# Interface swaps in a minibinder against a BrnT family toxin

The starting design was an 88-residue helical minibinder that lay against a bacterial BrnT family toxin through helices 3 and 4.

Target sequence: MDFLKLSGFEWDEGNLKKILERIDPHIVEMAFLGEPWVALSQKFSKGEPRWFLINQVENRHVFVVFTIRGNKIRVVSARRMHSKEVKHYEKEFKKKEKTD

Starting design: SKKFRKAVREIRKAIIEALKKGNEKLFKELALEFYKELSKLKSFKEIKKAFIKFHRKMWKEYRKGNIKESELKALAIIYKAVRKALNQ

Backbone model:
Amino acid sequence: MDFLKLSGFEWDEGNLKKILERIDPHIVEMAFLGEPWVALSQKFSKGEPRWFLINQVENRHVFVVFTIRGNKIRVVSARRMHSKEVKHYEKEFKKKEKTD
Amino acid sequence: SKKFRKAVREIRKAIIEALKKGNEKLFKELALEFYKELSKLKSFKEIKKAFIKFHRKMWKEYRKGNIKESELKALAIIYKAVRKALNQ
């Protein structure tokens, strides 16, 4: 996913208030920097494509569900990841990279 | 290096654009503070650290009600430039 072409984030009352209840939007936006793991989500895609993103920000792993509307990122949900969940995704990442 | 100096120039241009688009005094003060800090930086690692500090404070002031949602568009201009600089 090439985030360099996107003009930023779409925040409004439909998503921002819900995100604030769970996580600092600063952390969410920082998760899109660097090299996040990103995949299309069949589970969360309903009428529009949705992706999930995993990254580490300030020594915390975050899970973000987002879509793209126009040329902006629209965050659908975001949360911190439990340690067991992180280990699961890290194992899958390392497994796929080694098969190259 | 040329790549670093170009990145700093592009981020400074983005901050100037954000200052023109933003309307709130506090937003402008925080953005100007980041602008001034950039002149002292010597690495991409330092750019990332300075931006994290600025970005965290901007969202903290938004949560306090001291920065309106409308200013987030101006913040996004700076975010885009920093993301481009850090991911090159």

On binder helix 3, F51, I52, H55, R56 and W59 gathered around the target helix bearing H26, E29 and M30, while Y62 and R63 reached target L16 and L20. On binder helix 4, Y79 rested against target F9, E29 and L33, and R83 and K84 met the target's N-terminal region. All structures and effects on binding described here were computed rather than measured.

## R63->S

There was reason to expect that R63->S made binding much weaker. The arginine had lain against target L20 and formed a salt bridge with target D24. Serine was probably too short to replace either contact, and the mutant could not be placed reliably on the target.

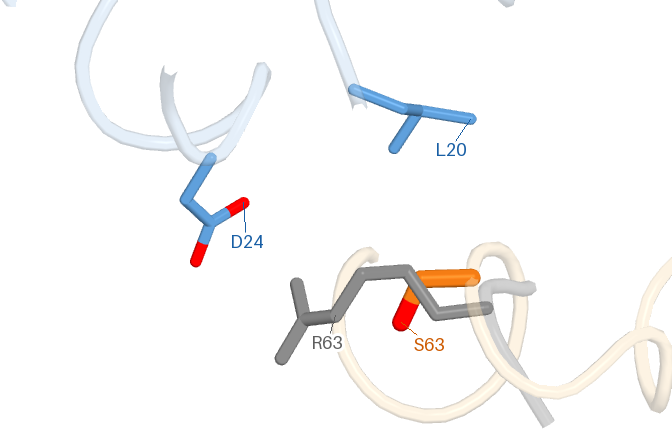
R63->S overlaid on the starting pose near target L20 and D24, with the old side chain gray, the new one orange and target residues blue. Only one of the repeated predictions is pictured each time, with dashes for its possible hydrogen bonds; a bond that most other predictions lack is treated as absent in the text.

## H55->K

The predicted effect of H55->K on binding was severely detrimental. Binder H55 had hydrogen-bonded to target H26 and E29 and leaned on target M30. The mutant had no dependable pose, suggesting that a flexible lysine could not reproduce the ring's geometry.

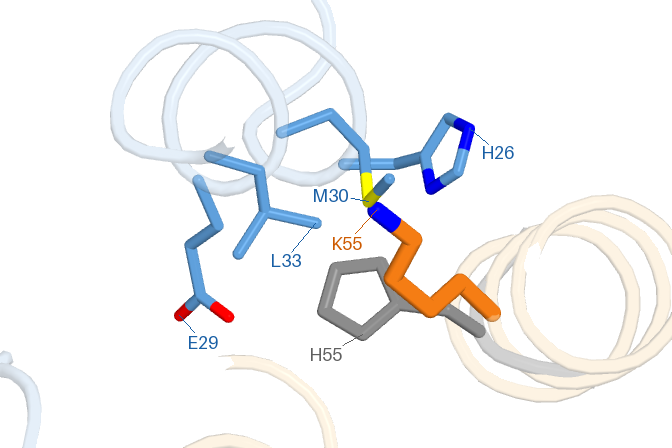
H55->K overlaid on the starting pose, with target H26, E29, M30 and L33.

## Y62->L

The Y62->L mutant was predicted to bind far worse. The tyrosine had covered target L16, and without it the binder's placement became uncertain. The smaller leucine may have lacked the necessary reach.

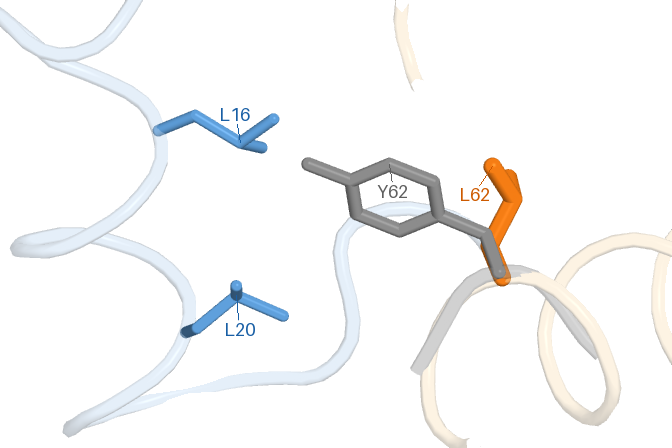
Y62->L overlaid on the starting pose, with target L16 and L20.

## R56->K

There was reason to expect much weaker binding from R56->K. The arginine had rested on target H26, with a backbone hydrogen bond, and paired with target E58. Lysine kept the charge but yielded no trustworthy pose, so charge alone seemed insufficient in this design.

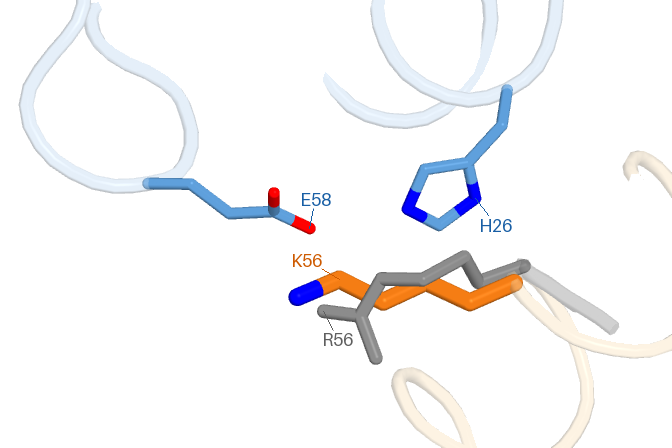
R56->K overlaid on the starting pose, with target H26 and E58.

## R63->K/L86->M

The computed effect of R63->K/L86->M was strongly detrimental. Binder R63 had engaged target L20 and D24, while L86 on helix 4 had only grazed target L33. The mutant's position was unresolved, and neither swap could be blamed separately.

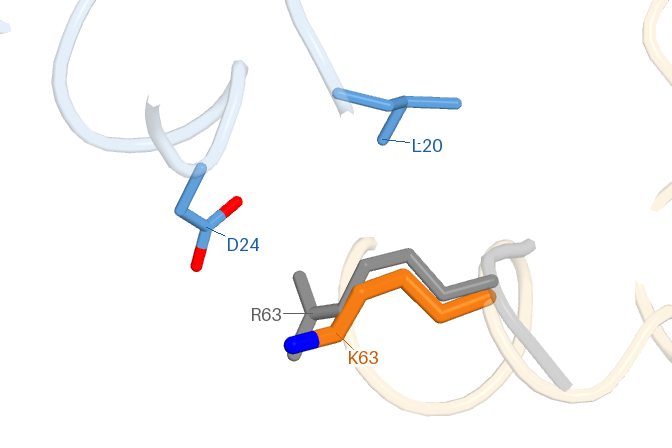
R63->K overlaid on the starting pose, with target L20 and D24.

## I52->F

The I52->F mutant was predicted to bind better. Isoleucine had reached only target M30, whereas phenylalanine also met target H26, V57 and E58, and binder F51 gained contact with target L33. The larger ring probably filled space between the target's helix and a neighboring strand. This mutant became the working design.

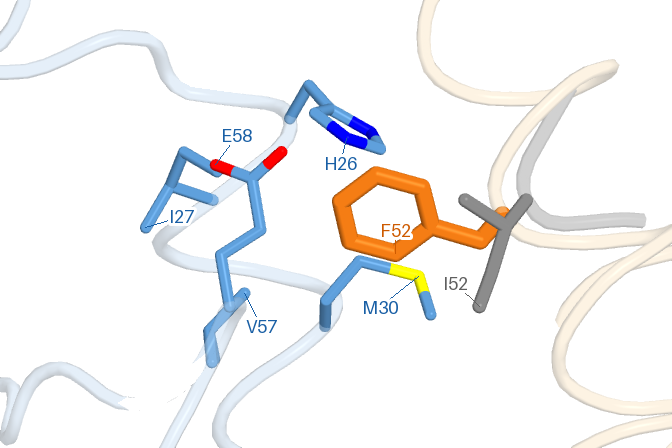
I52->F among target H26, I27, M30, V57 and E58.

## Y79->F/L86->N

There was reason to expect that Y79->F/L86->N strengthened binding. Binder F79 stayed against target F9, E29 and L33 but gave up tyrosine's hydrogen bond to the E29 backbone. Binder L86 had by now settled on target L33, while asparagine only skimmed L33 and G34. These lost contacts did not explain the gain, and this mutant alone could not divide the credit. Both swaps joined the working design.

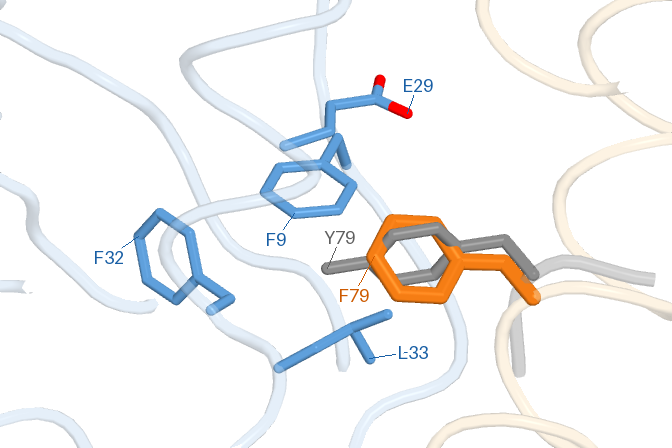
Y79->F beside target F9, E29, F32 and L33.

## H55->A

The modelled effect of H55->A on binding was severely detrimental. Alanine removed the ring that had hydrogen-bonded to target H26 and E29, and no reliable pose remained. Together with the lysine result, this pointed to histidine as a specific polar anchor.

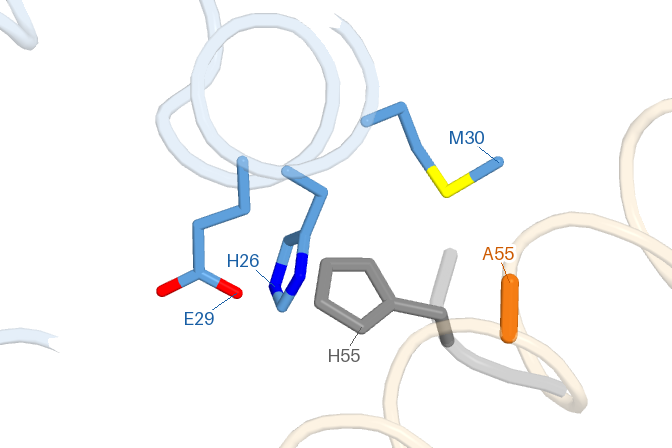
H55->A facing target H26, E29 and M30.

## K48->L

The K48->L mutant was predicted to bind worse. This helix 3 lysine had brushed target L33 and G34, and leucine made no lasting contact. So small a contact change left the decline largely unexplained.

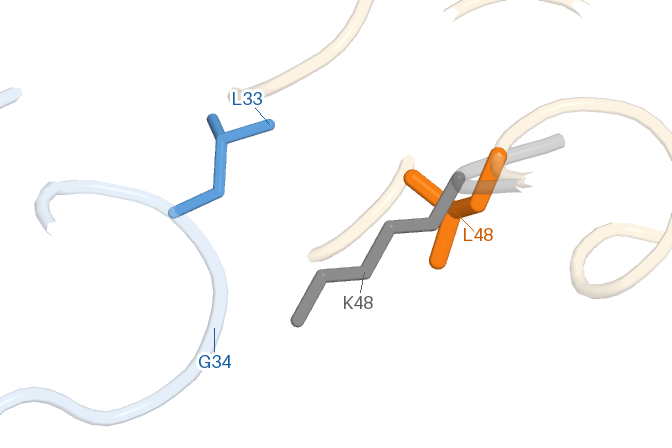
K48->L near target L33 and G34.

## F79->Y

There was reason to expect that F79->Y made binding much weaker. Tyrosine regained its hydrogen bond to the target E29 backbone and kept the same packing partners. Because binder N86 stayed in place, the loss traced to the hydroxyl. Burying that polar group beside target F9 and L33 may have cost more than the bond repaid.

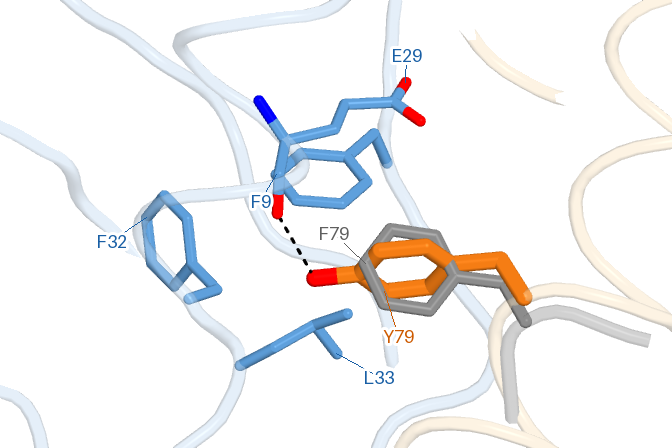
F79->Y beside target F9, E29, F32 and L33.

## R63->L

The predicted effect of R63->L on binding was favorable. Leucine kept the contact with target L20 and dropped the salt bridge to target D24; elsewhere, binder K73 came close to target K72. Read alongside serine's earlier failure, this suggested that nonpolar coverage of L20 mattered more than charge. The swap was carried into the working design.

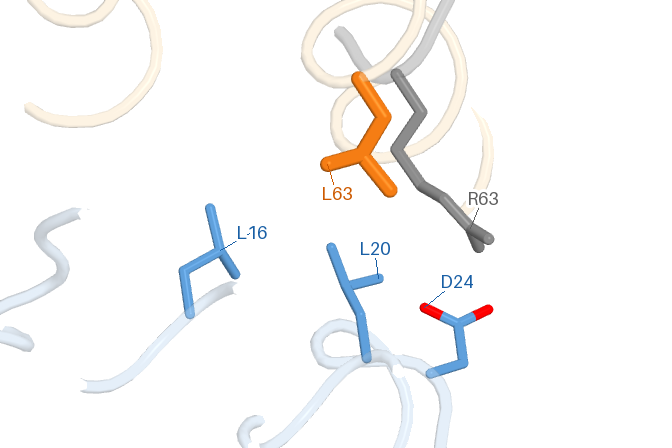
R63->L with target L16, L20 and D24.

## R56->K

On this working design, the R56->K mutant was predicted to bind about equally. Both residues lay against target H26 and made the backbone hydrogen bond. Arginine no longer paired with target E58, which may explain why a swap so damaging at the start was now tolerated. It was not kept.

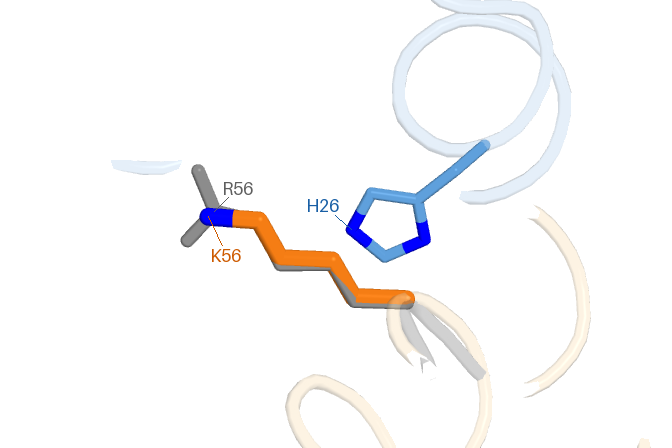
R56->K against target H26.

## L63->V/F79->Y

There was reason to expect far weaker binding from L63->V/F79->Y. The shorter valine scarcely reached target L20. Tyrosine again bonded to the target E29 backbone, while binder W59 lost a hydrogen bond it had acquired to E29. Tyrosine alone had already been very damaging, so valine's share remained unknown.

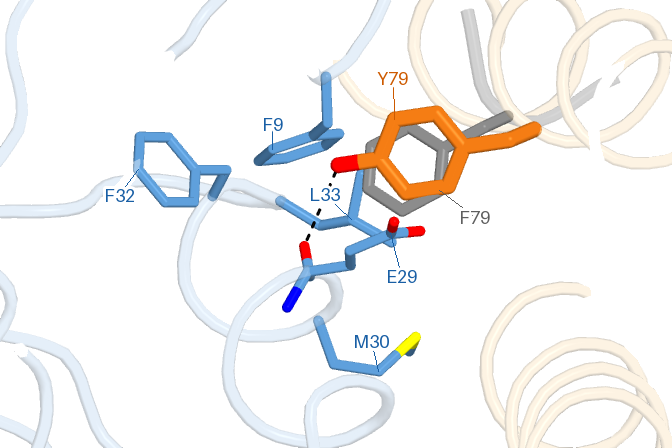
F79->Y among target F9, E29, M30, F32 and L33.

## K73->E

The computed effect of K73->E on binding was neutral. The swap removed a positive charge on helix 4 near target K72, but glutamate made only glancing contact with that lysine. Any repulsion had probably been minor, and the working design kept K73.

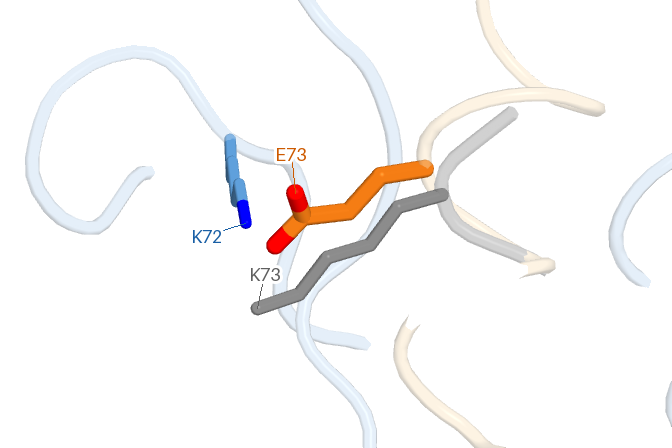
K73->E opposite target K72.

## R83->L

The R83->L mutant was expected to bind about equally. Leucine lost arginine's hydrogen bonds to the backbone of target F3 and L6, but stayed against target F3 and L33 and added L4. Binder K80 and N86 gained bonds to the backbone of target L4 and G34, respectively. The gains and losses may have cancelled, and the swap was not adopted.

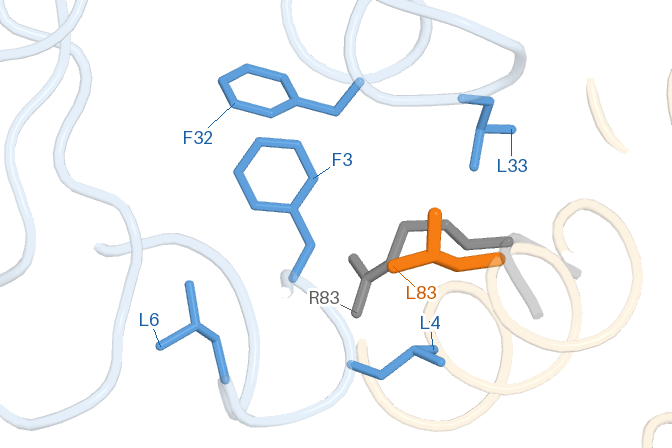
R83->L with target F3, L4, L6, F32 and L33.

## N87->A

There was reason to expect that N87->A made binding neither stronger nor weaker. Binder N87, originally hydrogen-bonded to the target G34 backbone, now only brushed target L4 and G34. Alanine made no persistent contact, but there was apparently little to lose. The working design stayed unchanged.

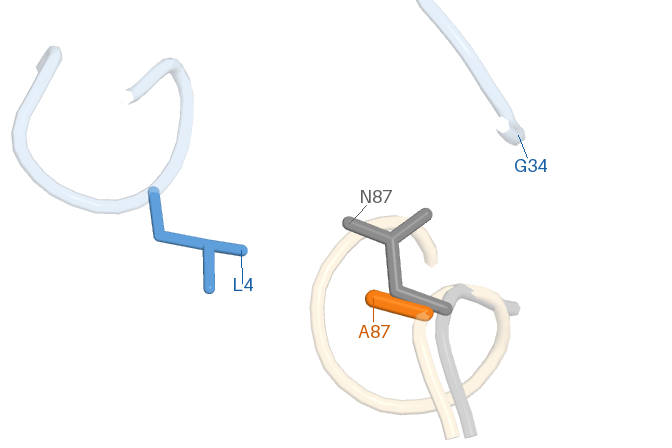
N87->A near target L4 and G34.

## L32->K/R83->L

The predicted effect of L32->K/R83->L was neutral. Binder position 32, on helix 2, had no stable target contact with either residue. Binder L83 again traded hydrogen bonds to the target backbone for nonpolar contact with target L4. Neither swap was carried forward.

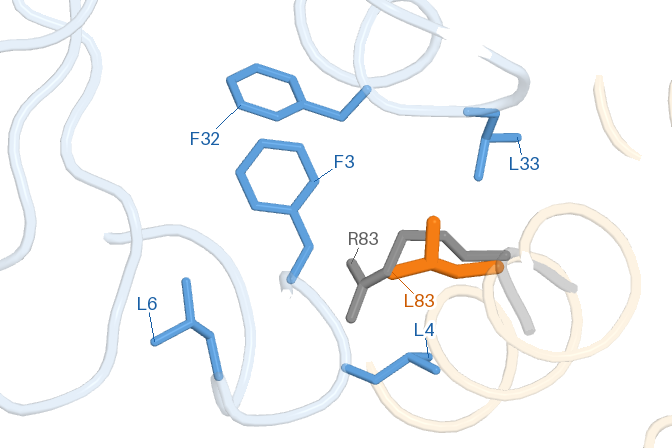
R83->L beside target F3, L4, L6, F32 and L33.

## F79->Y

With binder L63 present, the F79->Y mutant was again predicted to bind far worse. The ring still met target F9, E29 and L33, and the bond to the E29 backbone returned. This supported the inference that the site disfavored a hydroxyl even when it had a partner.

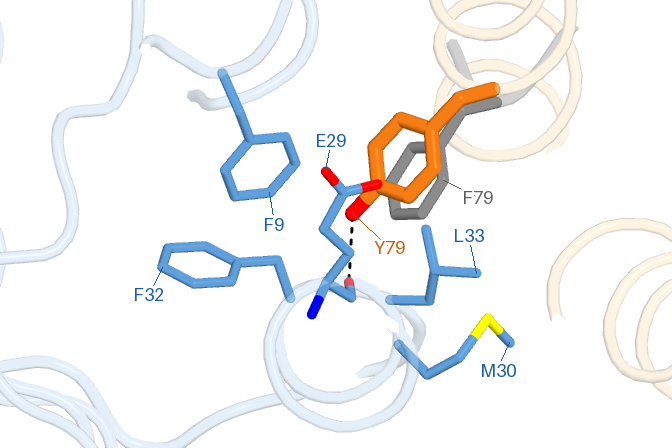
F79->Y with target F9, E29, M30, F32 and L33.

## N86->M

There was reason to expect that N86->M left binding about the same. Asparagine had lightly touched target L33 and G34, and methionine only grazed G34. The position appeared peripheral, and the swap was not kept.

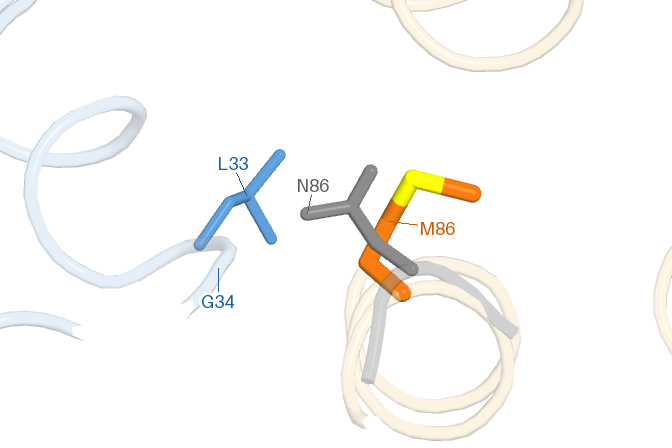
N86->M near target L33 and G34.

## I52->F/R63->L/Y79->F/L86->N

The best design overall carried these four swaps. It was predicted to bind far better than the start, and its interface was modelled with confidence.

Final design: SKKFRKAVREIRKAIIEALKKGNEKLFKELALEFYKELSKLKSFKEIKKAFFKFHRKMWKEYLKGNIKESELKALAIIFKAVRKANNQ

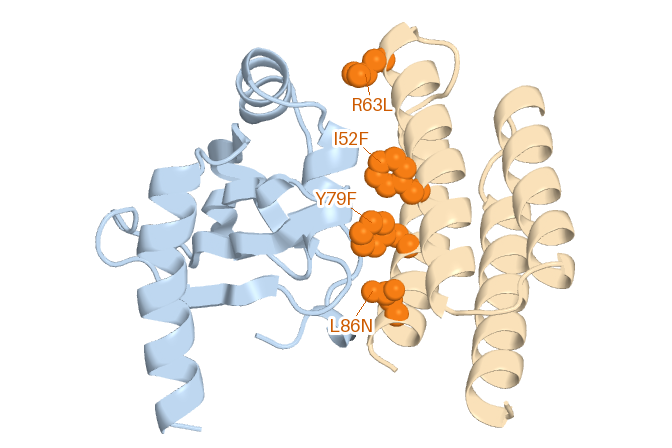
The whole final complex, with the target pale blue, the binder pale orange and side chains that differ from the start as orange spheres.

The predictions favored a binder built around the target's H26, E29 and M30 helix. Binder H55 supplied hydrogen bonds there, flanked by aromatic rings: F51 on target M30 and L33, F52 extending to target I27, V57 and E58, and W59 reaching target W11 and L16. The case for binder F51 and W59 rested on contacts alone, since neither was swapped. Around this center, the predictions favored nonpolar side chains, with leucine at binder position 63 against target L20 and phenylalanine at 79 against target F9 and L33. In the improved design, binder positions 56, 73, 83, 86 and 87 tolerated the swaps tried.

The predictions argued most consistently against replacing binder H55 or restoring tyrosine at 79. They also disfavored leucine at 48 and, in the starting design, lysine at 56, leucine at 62 and serine at 63. Beyond the histidine anchor, they generally favored well-fitted nonpolar contact over an extra hydrogen bond or salt bridge.